# Fitting a nanobody to a Streptomyces BON domain-containing protein

The site on this Streptomyces BON domain-containing protein poses a problem of mixed chemistry. Its helices display nonpolar side chains, while the adjoining loops carry aspartates and an arginine. A binder must cover the first kind of surface without stripping water from charges it cannot pair.

Target sequence: MPRFVTVGELLRPMLRRDDAIRDEIIDEVLGRTFRMTPGGVTVTVEDGVVTLDGGVDDRSTIPVIELLCLSVDGVVSVDQSLEYAVDDLASDSDPARSTGNS

Starting nanobody: QVQLVESGGGLVQAGGSLRLSCAASGLISSSYVMGWFRQAPGKEREFVAAINYGGRTAYADSVKGRFTISRDNSKNTQYLQMNSLKPEDTAVYYCAAFSPSGLPPSYLRRYWGQGTQVTVSS

Predicted complex (target, then binder):
């Protein structure tokens, strides 16, 4: 029985499928860990390379999201283009104080 | 309201260890991601480590292998064990909590502690 193998199948014998990686990032990293809705950040995965595009409220969230994505099995690298509304990491500003945001 | 209180900072010789604690009070849910950032004079605040309720962790490259974050969910407290400390680790360390807001466009709300000074002498 002849069988045709795509180039992608030849290049990924030991890797997770990209759609499984994408779904885990959307569900676990964004949804479960950060409770993000799907429309706030766009996730694409190609050959284990994760691309993140969209927006978050605070700049401090970006490195946390990026590092948690890198921890997903099958991820090779993360390219993020996330925008932020507030730069809470800048050296000339003091992020929200311990008195809270009430 | 959520309040975060750090403790455990101080002066230590290079190569030494410190353990930072951060206790959270107020309304806390299983959705919180907790973590640590640090800021040296004249520099931006930088990410150090984070942990979610289920124990999944992330670390900045500069501290990987030397620092360990953990949490005790029964006490609403997270810990940062800092080993093999270097002078470049000198900074104010801030506890952080990241909570979902549930309302667009704000998807996460972030809380900071007041900071605790860590000084590593050579």
């Amino acid at each position: 029985m002849p069988r045709f193998v795509t180039v992608g199948e030849l290049l990924r014998p030991m890797l997770r499928r990209d759609d499984a990686i994408r779904d885990e990032i959307i569900d676990e990293v964004l949804g479960r860990t950060f409770r993000m809705t799907p429309g706030g950040v766009t996730v694409t995965v190609e050959d284990g390379v994760v691309t993140l595009d969209g927006g978050v409220d605070d700049r401090s969230t970006i490195p946390v999201i990026e590092l948690l994505c890198l921890s997903v099995d099958g991820v090779v690298s993360v390219d993020q283009s996330l925008e932020y509304a507030v730069d809470d990491l800048a050296s000339d500003s003091d992020p929200a104080r311990s008195t809270g945001n009430s | 309201q959520v309040q975060l209180v750090e403790s455990g900072g101080g002066l230590v010789q290079a190569g030494g260890s410190l353990r930072l604690s951060c206790a959270a009070s107020g309304l806390i849910s299983s959705s919180y991601v907790m973590g640590w950032f640090r800021q040296a004079p004249g520099k931006e605040r930088e990410f150090v480590a984070a942990i979610n309720y289920g124990g999944r962790t992330a670390y900045a490259d500069s501290v990987k292998g030397r620092f360990t974050i953990s949490r005790d969910n029964s006490k609403n407290t997270q810990y940062l064990q800092m080993n093999s400390l270097k002078p470049e680790d000198t900074a104010v360390y801030y506890c952080a909590a990241f909570s979902p807001s549930g309302l667009p466009p704000s998807y996460l709300r972030r809380y900071w502690g007041q900071g605790t000074q860590v000084t590593v002498s050579s």

All structures and binding effects described here are computed, not measured. Residues are numbered sequentially along each chain, not by an antibody scheme. Each mutant is built on the reference, the best design so far, and its substitutions are kept only if it replaces that reference.

## The CDR3 loop

The first mutant combines L103A and Y107R. Binder Leu103 has no steady contact, while Tyr107 makes a backbone hydrogen bond to target Asp57. Should the binder carry both, its predicted affinity will rise, so this becomes the reference. Ala103 remains out of contact and Arg107 only grazes target Arg35, but binder Arg56 gains a hydrogen bond to the backbone of target Ser71. A positive charge may suit the nearby aspartates, though neither substitution can be credited alone.

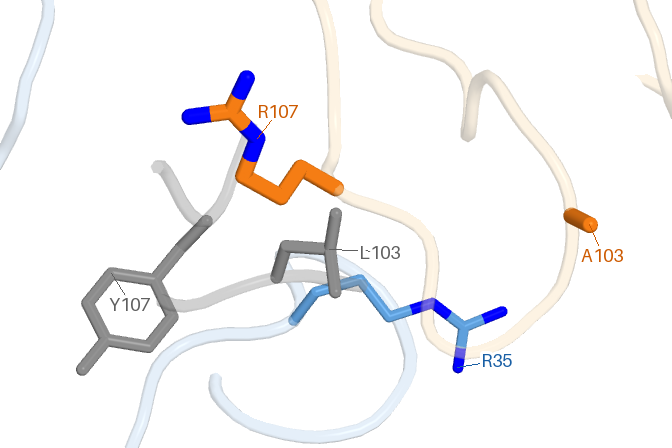
Y107R and L103A near target Arg35, with the old binder overlaid on the new pose, old side chains gray, new ones orange and target residues blue. Throughout, dashed lines are the polar contacts of just the one model drawn; the text counts only contacts that most of the models share.

P104Y and S106G replace binder Pro104, which has no stable contact, and Ser106, which brushes target Arg35. The pair appears detrimental to predicted binding. Tyr104 finds no partner, while Gly106 forms a backbone-to-backbone hydrogen bond with target Arg35. The contacts do not explain the loss.

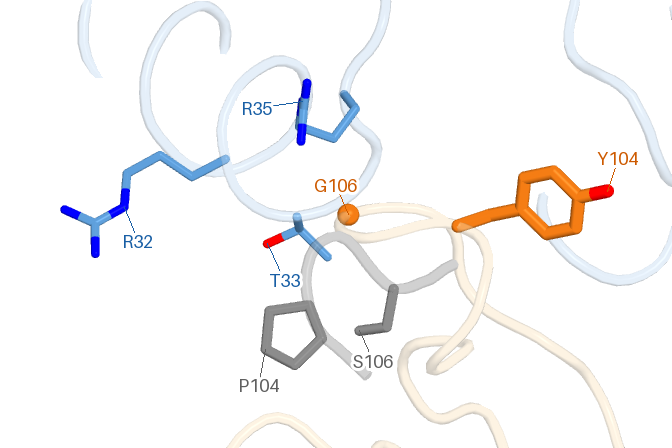
S106G and P104Y, overlaid with the old binder, near target Arg32, Thr33 and Arg35.

## CDR2 and the base of CDR3

A58W and R107K alter binder Ala58, which rests on target Leu67, and Arg107, at the edge of target Arg35. This variant's computed binding is weaker than that of the reference. Trp58 still meets Leu67, and Lys107 lightly touches target Asp57. The indole may be too bulky, or lysine a poor stand-in for arginine.

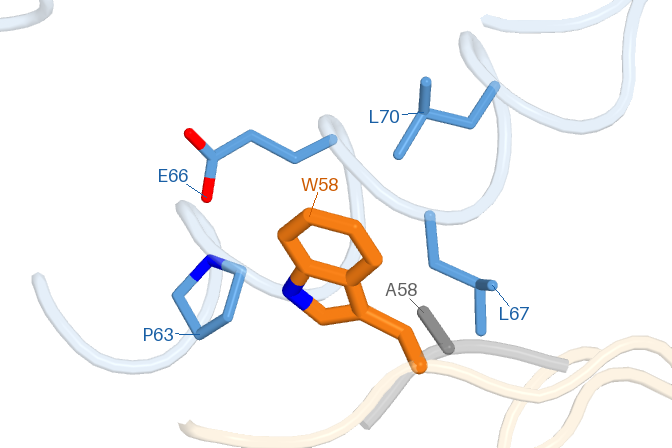
A58W beside target Pro63, Glu66, Leu67 and Leu70.

T57L accompanies R110Y. Binder Thr57 skims target Leu67, and Arg110 lies against target Asp88 in a salt bridge. The mutant is expected to bind far less avidly than the reference. Leu57 makes a backbone hydrogen bond to target Ser71, but Tyr110 manages only glancing contacts, and binder Phe98 and Trp112 lose their packing against target Ser60 and Leu89, respectively. Losing the ion pair is a likely cost.

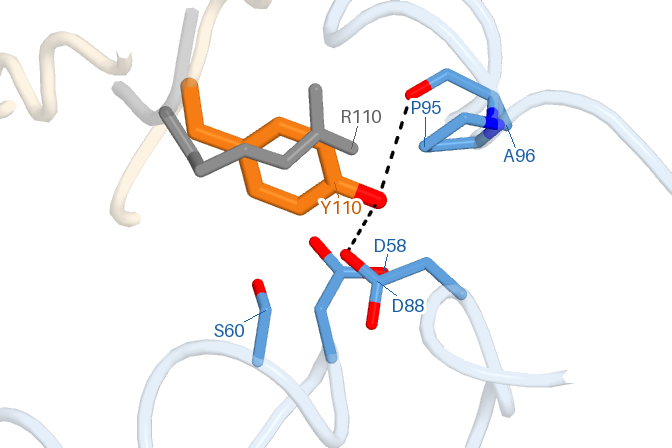
R110Y among target Asp58, Ser60, Asp88, Pro95 and Ala96.

N52Y and R110H change binder Asn52, which lies against target Leu68, and the same salt-bridging arginine. With both, modelled affinity falls sharply. Tyr52 stays on Leu68 and His110 hydrogen-bonds to target Asp58 and Thr61, but binder Trp112 again leaves target Leu89. Hydrogen bonds from a mostly neutral histidine seem not to replace the salt bridge.

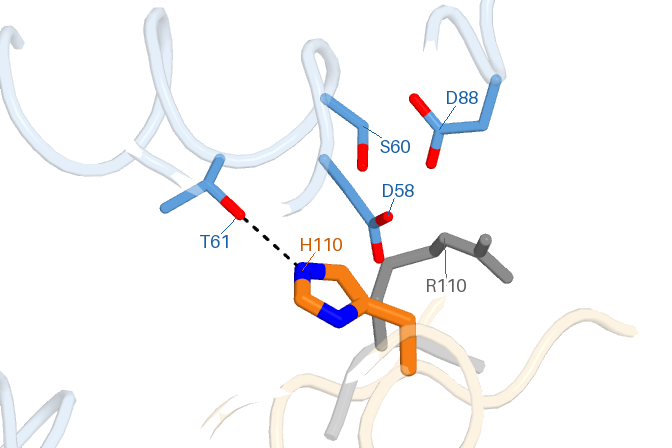
R110H with target Asp58, Ser60, Thr61 and Asp88.

P100V replaces a binder proline that grazes target Arg35, while R110K alters the partner of target Asp88. Together they appear detrimental in the prediction. Val100 packs against Arg35, and Lys110 keeps the salt bridge while contacting target Asp58. The retained charge may explain why this loss is smaller than with tyrosine or histidine at 110.

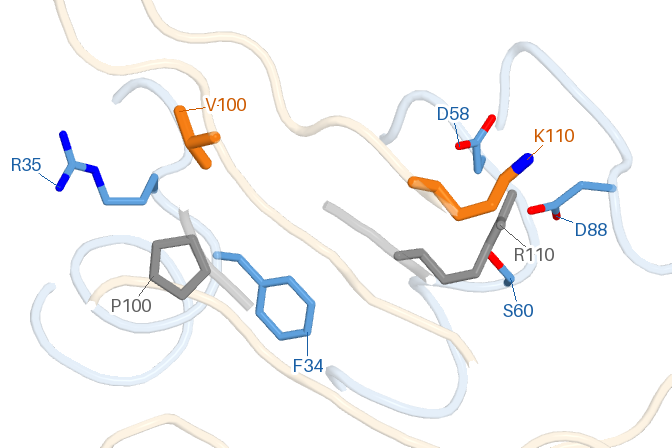
R110K and P100V near target Phe34, Arg35, Asp58, Ser60 and Asp88.

S106Y and R110F put aromatic rings in place of binder Ser106, beside target Arg35, and Arg110, paired with target Asp88. Predicted binding is far weaker than the reference's. The complex cannot be placed reliably, so no new contacts can be read. Phenylalanine cannot pair with a carboxylate, but Tyr106 may also contribute.

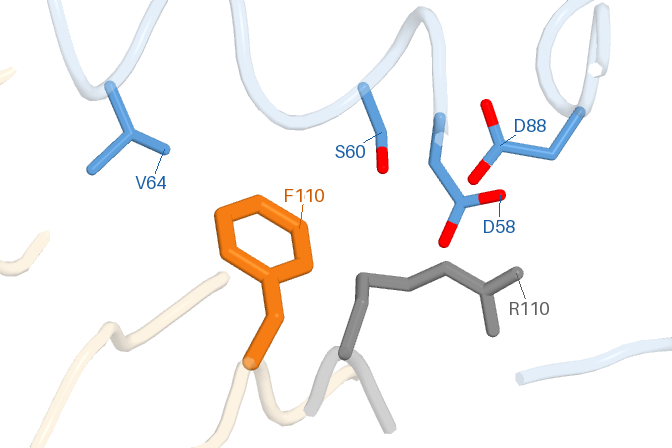
R110F with target Asp58, Ser60, Val64 and Asp88.

A50I and R56Y act in CDR2, where binder Ala50 just reaches target Leu67 and Arg56 hydrogen-bonds to the backbone of target Ser71. This mutant should, by prediction, bind less avidly. Ile50 packs against Leu67, and Tyr56 contacts Ser71 without the hydrogen bond. The added nonpolar contact may not repay that loss.

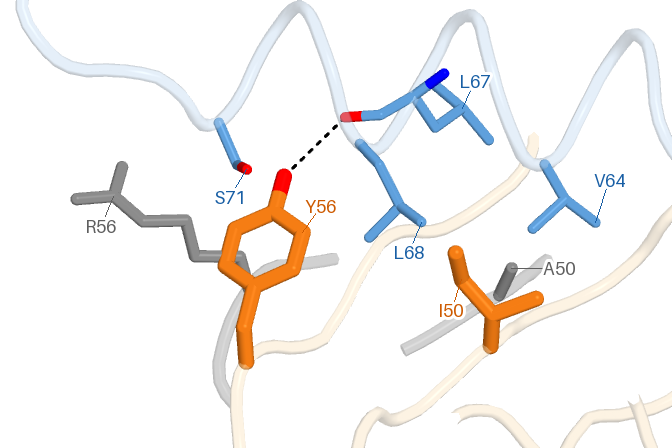
R56Y and A50I against target Val64, Leu67, Leu68 and Ser71.

## The middle of CDR3

S106G now comes alone, removing the binder side chain that brushes target Arg35. Should the binder carry it, predicted affinity will rise greatly, and this mutant becomes the reference. Gly106 hydrogen-bonds to the backbones of target Phe34 and Arg35, and the pose shifts. Binder Asn52 gains a hydrogen bond to target Ser71, while Arg56 moves its own to the backbone of target Leu70 and settles against Leu67. Binder Arg110 now bridges target Asp58 as well as Asp88.

Glycine probably lets the two main chains approach closely. Since the earlier P104Y/S106G mutant had the same parent, P104Y evidently accounts for that loss.

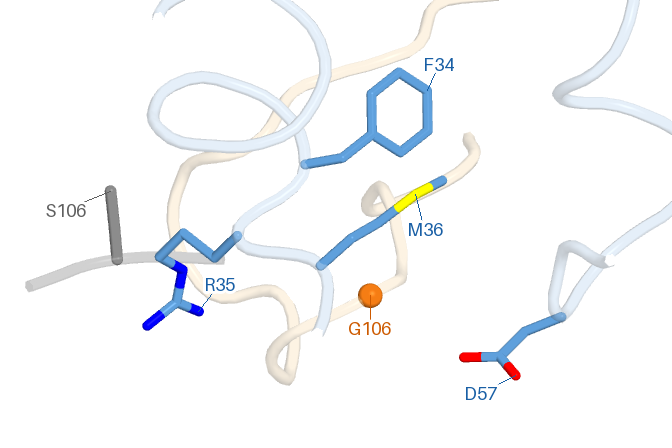
S106G, overlaid with the old binder, beside target Phe34, Arg35, Met36 and Asp57.

P105I and R107K replace binder Pro105, which rests on target Arg35, and Arg107, now salt-bridged to target Asp58. The pair appears detrimental to computed binding. Ile105 keeps the Arg35 contact and Lys107 bridges both target Asp57 and Asp58, but binder Arg56 loses its packing against target Leu67 and Leu70. An extra ion pair may not offset looser packing elsewhere.

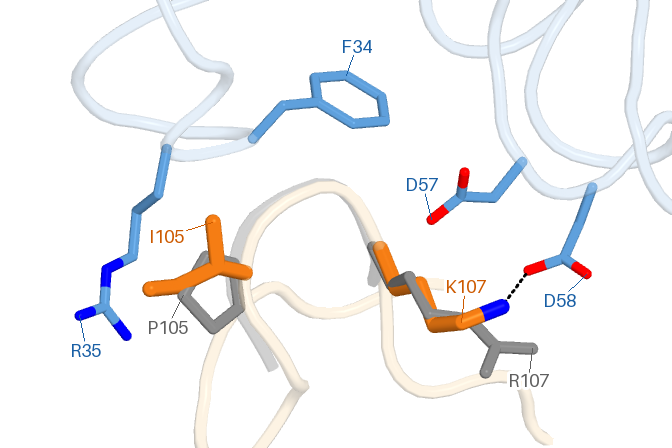
R107K and P105I near target Phe34, Arg35, Asp57 and Asp58.

P104S changes a binder proline with only a marginal contact to target Arg35. This variant's modelled binding is far weaker than the reference's. Ser104 has no steady partner, and binder Arg56 again slips from target Leu67 and Leu70. Because tyrosine also fares poorly here, the proline ring probably serves to hold the loop's shape.

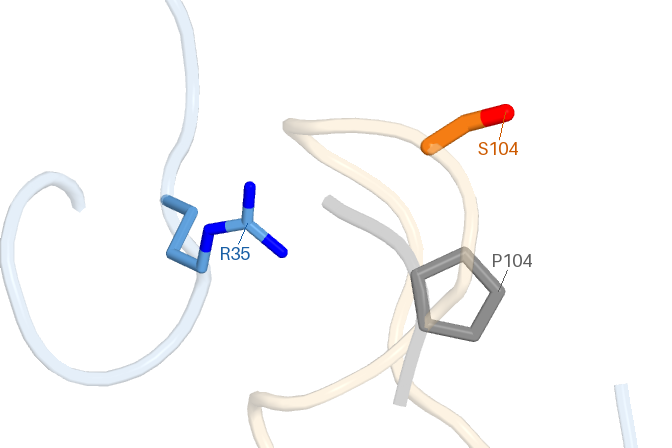
P104S near target Arg35.

## The helical face and its rim

A50V and L108H alter binder Ala50, at the fringe of target Leu67, and Leu108, nestled against target Phe34, Thr61 and Val64. The mutant is predicted to bind far less avidly. In a shifted pose, Val50 meets target Val64 and Leu68, His108 retains only Phe34, and binder Asn52 loses its hydrogen bond to target Ser71. A polar ring probably suits this largely nonpolar patch poorly, although valine may also displace the binder.

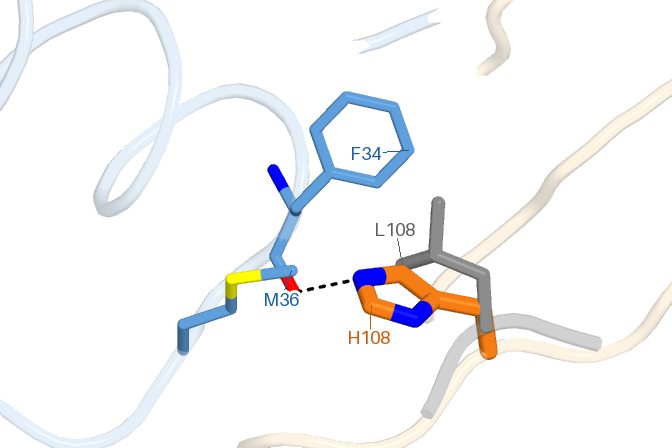
L108H, overlaid with the old binder, near target Phe34 and Met36.

N52S and G106E replace two hydrogen-bonding binder residues: Asn52, partnered with target Ser71, and Gly106, with the backbones of target Phe34 and Arg35. With both, computed affinity falls. The pose moves and those bonds vanish, leaving Ser52 grazing target Glu28 and Glu106 grazing target Thr37. A side chain at 106 plausibly obstructs the backbone pairing.

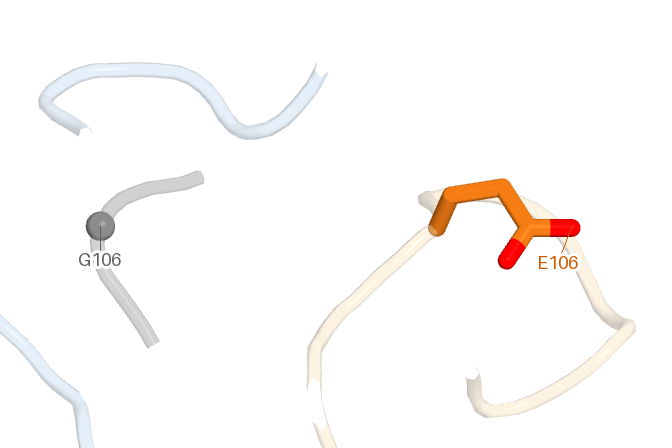
G106E, overlaid with the old binder, with no target residue close enough to draw.

R56H and R110L remove binder Arg56, which spans target Leu67, Leu70 and Ser71, and Arg110, which bridges target Asp58 and Asp88. The pair appears severely detrimental to predicted binding. His56 reaches only Ser71, Leu110 forms no ion pair, and binder Gly106 loses its bond to target Arg35. Binder Arg107 gains a salt bridge to target Asp57, apparently too little to compensate.

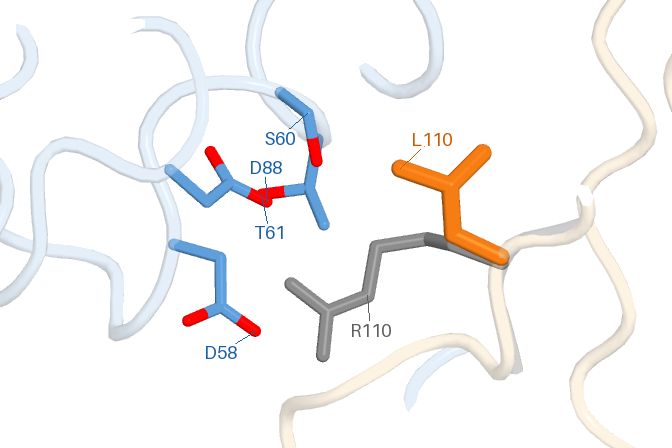
R110L with target Asp58, Ser60, Thr61 and Asp88.

I51E and F98W change binder Ile51, which skims target Leu67, and Phe98, which covers target Ser60, Thr61 and Val64. Predicted binding is on par with the reference, which stays. Glu51 makes no steady contact, while Trp98 adds target Phe34 and a hydrogen bond to Thr61. The shifted pose costs the bond between binder Asn52 and target Ser71, so gains and losses may cancel.

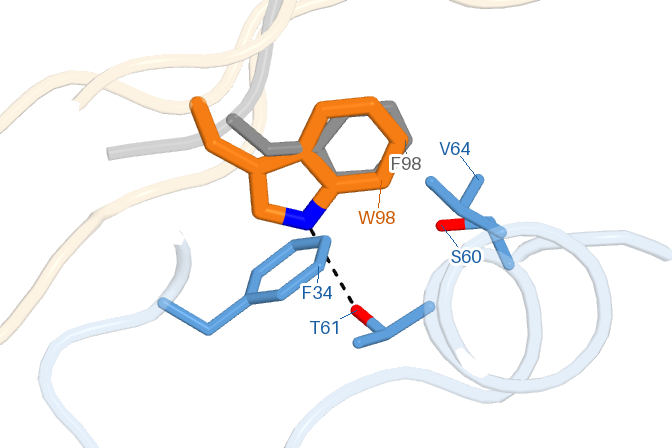
F98W, overlaid with the old binder, against target Phe34, Ser60, Thr61 and Val64.

T57S and A58L alter binder Thr57, which grazes target Leu67, and Ala58, which rests on it. This mutant is expected to bind more avidly and becomes the reference. Ser57 keeps the light contact, while Leu58 spreads across target Pro63, Glu66 and Leu67. Leucine may fit this helix better than the bulkier tryptophan, though neither is tested alone.

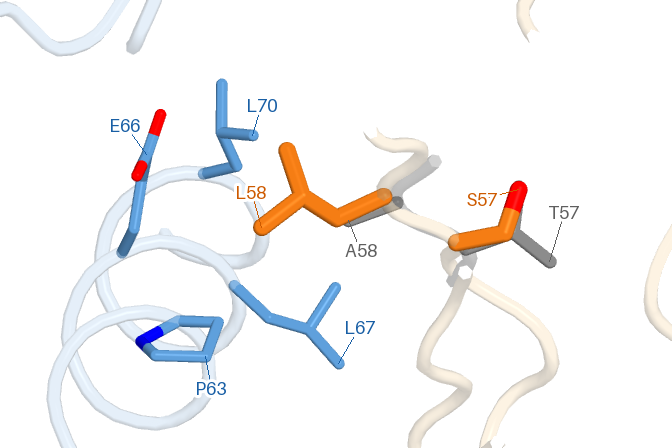
A58L and T57S beside target Pro63, Glu66, Leu67 and Leu70.

## The resulting interface

The best design carries T57S, A58L, L103A, S106G and Y107R. It is predicted to bind far better than the starting nanobody, and its interface is modelled with confidence.

Final nanobody: QVQLVESGGGLVQAGGSLRLSCAASGLISSSYVMGWFRQAPGKEREFVAAINYGGRSLYADSVKGRFTISRDNSKNTQYLQMNSLKPEDTAVYYCAAFSPSGAPPGRLRRYWGQGTQVTVSS

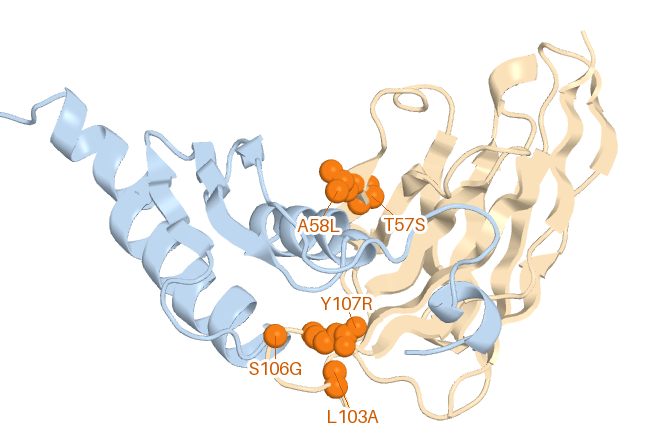
The final complex, with the target pale blue, the binder pale orange and side chains that differ from the start as orange spheres.

At the target's Phe34–Arg35 backbone, the predictions favor glycine at binder position 106, supported by Pro104. Only these two positions are tested by single substitutions, so the other preferences are less certain.

At target Asp58 and Asp88, they favor positive charge from binder Arg107 and Arg110. Every mutant with an uncharged residue at 110 fares far worse, and no lysine mutant at either position matches its reference.

Along the target's helical face, they favor nonpolar binder side chains: Leu108 and an aromatic residue at 98 over target Thr61 and Val64, and Leu58 over target Pro63 and Leu67. Binder Asn52 and the long Arg56 hold the end near target Ser71. The untested framework also contributes, with Phe37, Arg45 and Trp112 around target Leu89, and Glu44 paired with target Arg59.

The predictions argue against removing the binder's charge at 110, adding a side chain at 106 or replacing Pro104, and more tentatively against enlarging Ala50 or putting a polar residue at 108.